The surface this binder covers is largely nonpolar: a helix rich in leucine and methionine, the face of several neighbouring strands, and the loops around them. It belongs to the nascent polypeptide-associated complex protein of Aeropyrum pernix.

Target sequence: MLPVNPRDLEKMMRRLGIKVEQLSADEARIVLGSGETMVFRSPTVIVMRAKGQPPMVYLVGDYTVEKPREETAAEITEEDVALVAEQAGVSMEEARKALEESGGDIAEAILRLKGEE

The binder is a 94-residue minibinder that meets this surface with its first and fourth helices.

Starting sequence: SEEEELKQLLEPLDEMVQQLLEGAVEESKGLYRLLLEKIKEINYENSVEGFRELAEAVGSFMKENPELVDEEMLYLFALIHFVLGILERQAARQ

All structures here are computed, as is every rise or fall in binding, and none has been checked by experiment. Each candidate makes one or more swaps in the working design, the best binder sequence so far.

Q: The first candidate combines L20I in helix 1 with L79F and V83I in helix 4. Binder L79 rests on target M13, while L20 and V83 have no steady partner on the target. How does it compare with the start?

A: Predicted affinity increases slightly, and this becomes the working design. Binder I20 meets target L9, F79 spreads across target M13, L16 and I18, and I83 grazes target I18. Fuller nonpolar packing may explain the gain, but no single swap can be credited.

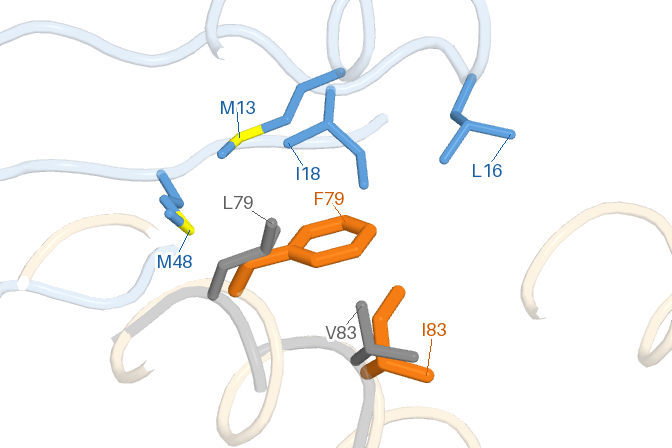
L79F and V83I beside target M13, L16, I18 and M48, with old side chains in gray, new ones in orange and target residues in blue. Here and below, any dashes link polar atoms that lie close in one sampled model; the description keeps to bonds found in a majority of the models.

Q: Binder I86, in helix 4, lies against Q53 in a target loop. What does I86F do?

A: The candidate scores below the working design. It has no reliable modelled pose, so the idea that a rigid ring fits poorly here is only a guess.

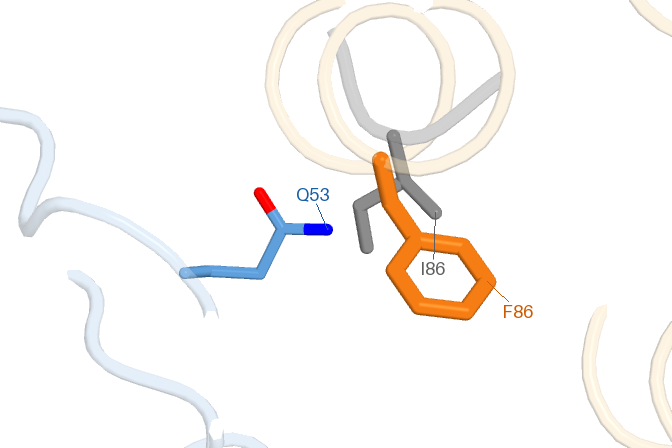
I86F beside target Q53.

Q: Binder E72, in helix 4, touches target V4, N5 and L9. What happens when E72G removes its side chain?

A: Predicted affinity holds about level, and E72 stays. Glycine only brushes target L9. Elsewhere, binder E71 gains a hydrogen bond to target Q22 and binder L74 leaves target V60, changes that may offset each other.

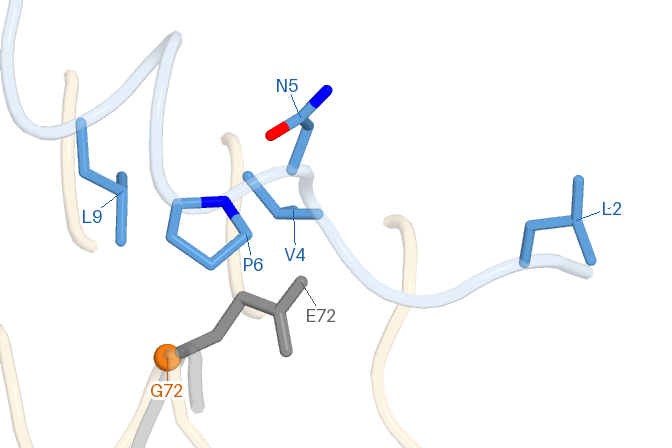
E72G with target V4, N5 and L9 nearby.

Q: How does I86R fare, replacing the isoleucine that leans on target Q53 with a long, charged side chain?

A: The prediction is roughly a tie, so I86 remains. Binder R86 hydrogen-bonds to target Q53, as does the backbone of binder F82, but binder R89 loses its own bond to that residue. This looks like an exchange of partners with little net benefit.

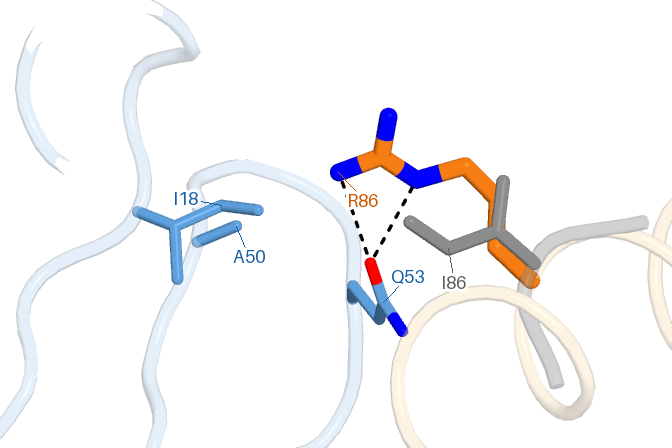
I86R among target I18, A50 and Q53.

Q: Binder R89, in helix 4, hydrogen-bonds to target Q53 and lies against target P54. What follows from R89D?

A: Predicted affinity falls, and the swap is dropped. No dependable pose emerges to explain this, though aspartate is plausibly too short to replace arginine's contacts, and it reverses the charge.

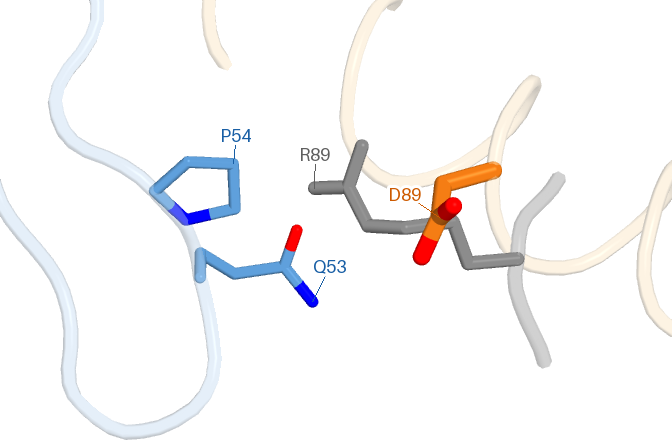
R89D beside target Q53 and P54.

Q: Binder I20 sits against target L9. How does the interface respond to I20Y?

A: The modelled interface deteriorates, so I20 stays. Tyrosine still reaches target L9, but binder E15 and M16 lose target M12, and binder E71 loses target P6. The larger ring may push nearby surfaces out of register.

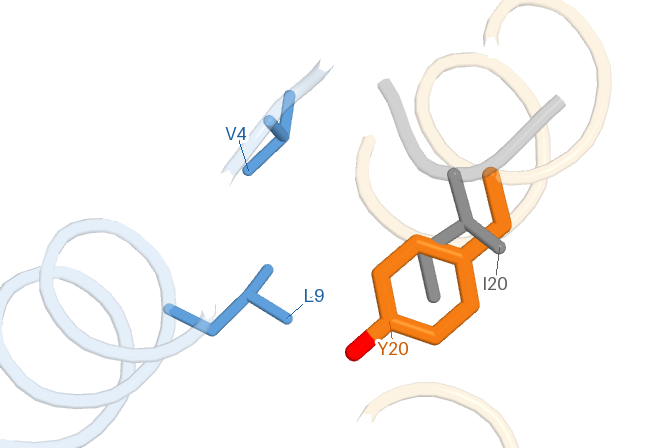
I20Y beside target V4 and L9.

Q: Binder P12 in helix 1 touches target L16, E71 in helix 4 touches target P6, and F79 covers target M13, L16 and I18. What comes of P12Q, E71Q and F79V together?

A: This candidate comes out slightly behind in the prediction and is set aside. Binder Q12 meets target R15 and L16, Q71 shifts to target V4, and V79 keeps only target M13. Binder M16 also loses target L9 and M13. Thinner nonpolar packing is a possible cause, though the swaps cannot be judged separately.

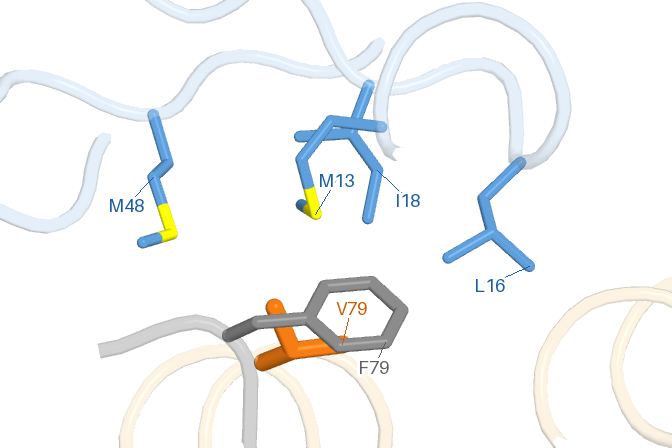
F79V with target M13, L16, I18 and M48.

Q: What if F79L alone returns the starting leucine to the spot where phenylalanine spans target M13, L16 and I18?

A: Predicted affinity is about unchanged, and F79 is retained. Leucine holds target M13 and L16 without I18, while binder G23 and E72 gain contacts near the target's N-terminus. An aromatic ring therefore seems optional here.

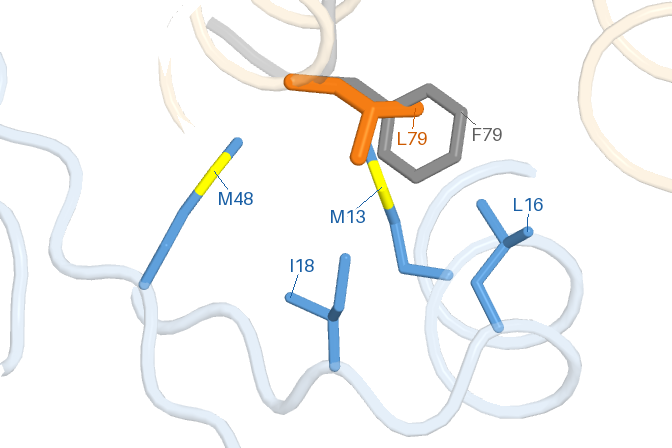
F79L with target M13, L16, I18 and M48.

Q: I86N puts a small polar amide where binder I86 meets target Q53. Which way does the prediction go?

A: Predicted affinity decreases, and isoleucine stays. There is no trustworthy pose to inspect. Since arginine is tolerated while phenylalanine and asparagine are not, the position may prefer a stretch of aliphatic carbon.

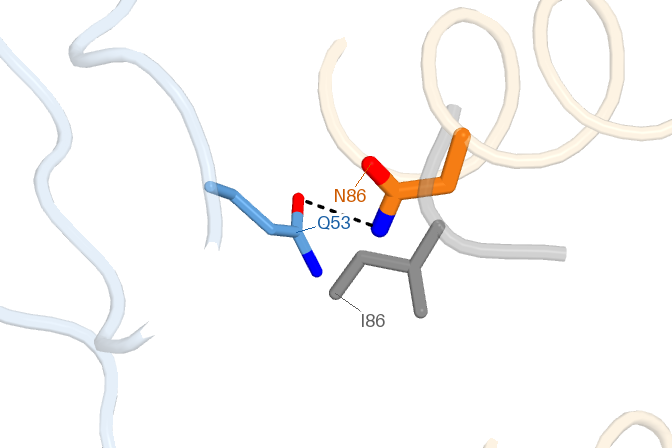
I86N beside target Q53.

Q: In helix 1, binder L9 has no steady target contact and binder E15 touches target M12; in helix 4, binder L74 touches target V60. How do L9S, E15W and L74M fare together?

A: They score below the working design, and none is kept. The binder cannot be placed with confidence, so contacts do not reveal which swap is responsible.

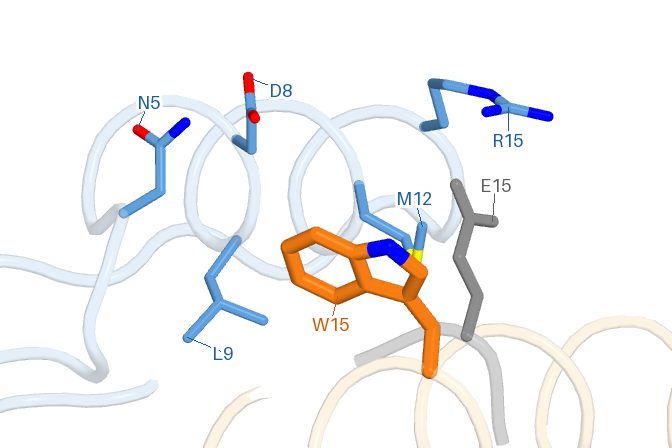
E15W with target L9, M12 and R15 nearby.

Q: Binder F77, in helix 4, rests against Y58 on a target strand. What is the effect of F77D?

A: Predicted affinity rises by a large margin, making this the working design. Aspartate keeps the contact with target Y58 and adds a hydrogen bond to it. A carboxylate is a good acceptor for a tyrosine hydroxyl, which probably explains its advantage over a nonpolar ring.

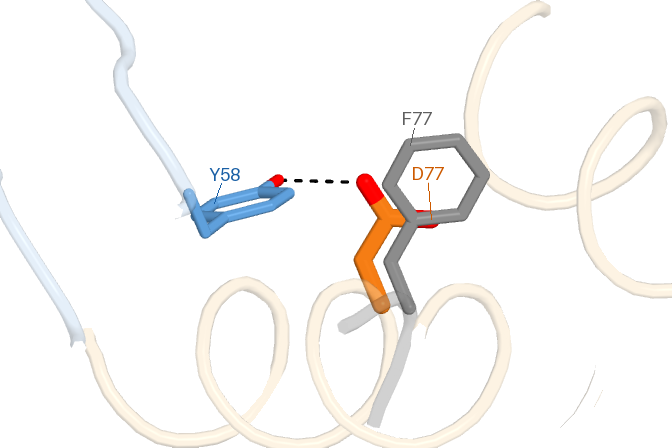
F77D beside target Y58.

Q: Binder I20 now contacts both V4 and L9 of the target. What does going back to leucine with I20L do?

A: The two come out about even in the prediction, and I20 is kept. Leucine only skims target N5 and L9, but binder E71 gains a hydrogen bond to target Q22 and binder Y75 reaches target M13, perhaps making up for the looser fit.

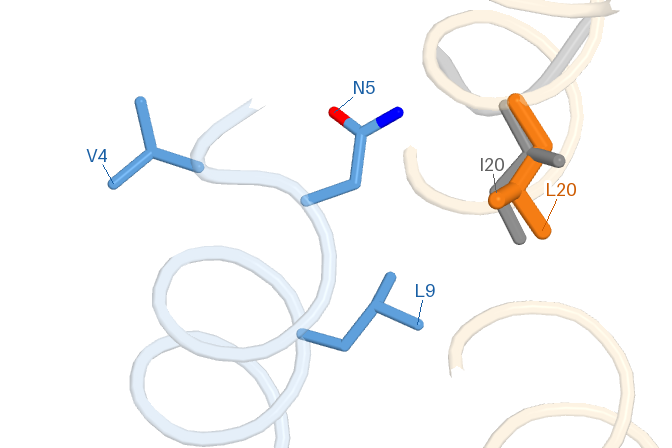
I20L with target V4, N5 and L9.

Q: Binder Q19, in helix 1, makes only glancing contact with target V4 and M12. How does Q19A compare?

A: The modelled interface improves slightly, and the swap joins the working design. Alanine settles against target V4, while binder E72 loses its contact with that valine. A methyl group may suit this nonpolar neighbour better than a flexible amide does.

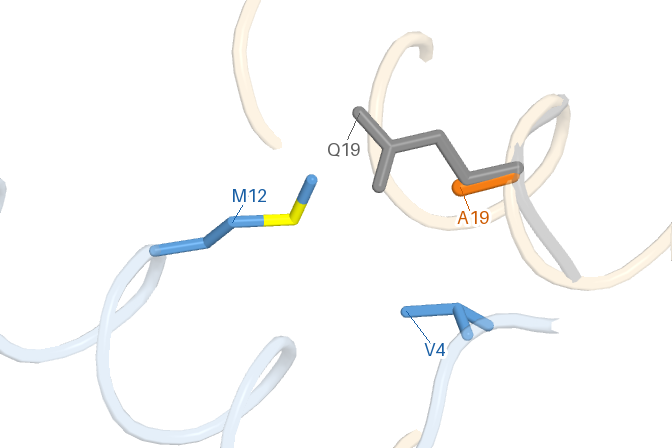
Q19A beside target V4 and M12.

Q: Binder E72 now rests on target L9. What happens with E72S?

A: Predicted affinity hardly moves, so E72 remains. Serine hydrogen-bonds to the backbone of target V4, and binder L74 picks up target V60. Together with the glycine result, this suggests that little depends on the side chain at position 72.

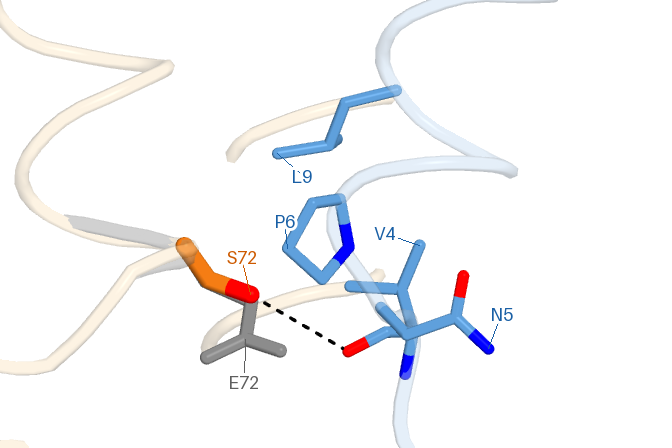
E72S with target V4, N5, P6 and L9.

Q: Binder E22, in helix 1, just grazes target M1. What does E22F bring?

A: It scores about level with the working design and is not adopted. The ring lies against target M1 and L2, and binder E72 gains target V4 and P6. Chain ends are often mobile, which may be why the added contact counts for little.

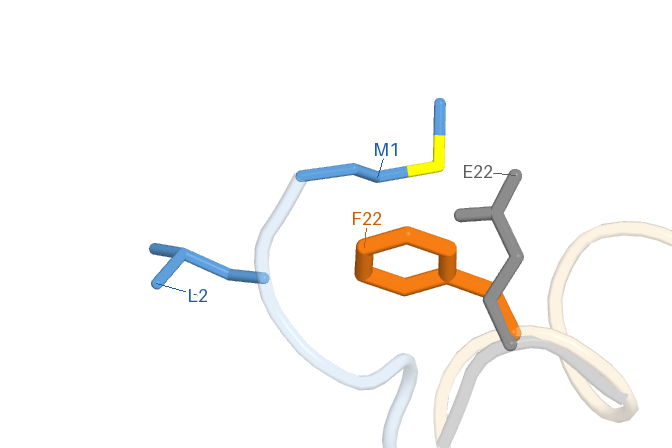
E22F beside target M1 and L2.

The best design overall carries Q19A, L20I, F77D, L79F and V83I, and its predicted affinity is far above that of the start.

Final sequence: SEEEELKQLLEPLDEMVQAILEGAVEESKGLYRLLLEKIKEINYENSVEGFRELAEAVGSFMKENPELVDEEMLYLDAFIHFILGILERQAARQ

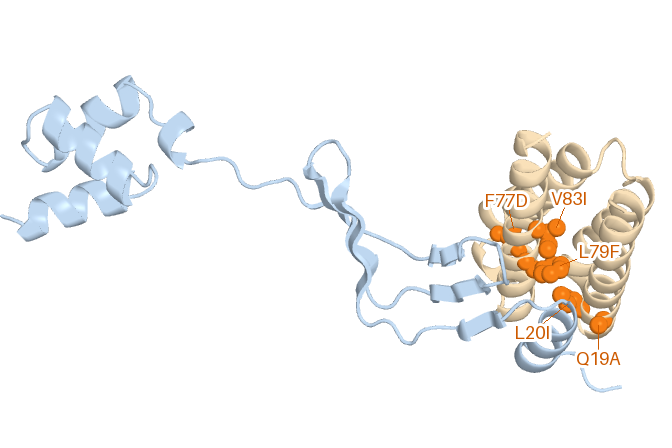
The whole final complex, with the target in pale blue, the binder in pale orange and side chains that differ from the start as orange spheres.

The predictions favor a nonpolar core with well-placed hydrogen bonds around it. On binder helix 4, A78 sits against target M48 and Y58, F82 covers the patch around target I18, M48 and M56, and Y75 bridges the target's helix and strands, bonding to its E10 and Q22. These residues are never swapped, so their importance is inferred from contacts alone. The clearest preference is for aspartate at binder position 77, facing target Y58. Binder position 79 accepts phenylalanine or leucine, 86 accepts isoleucine or arginine, and 89 favors arginine over aspartate beside target Q53.

On binder helix 1, M16 lies along target L9, M12 and M13, and E15 forms a salt bridge with target R15. The predictions lean toward alanine at binder position 19 and isoleucine or leucine at 20, while the swaps tried at 22 and 72 make little difference. They favor avoiding tyrosine at 20, phenylalanine or asparagine at 86, and aspartate at 89.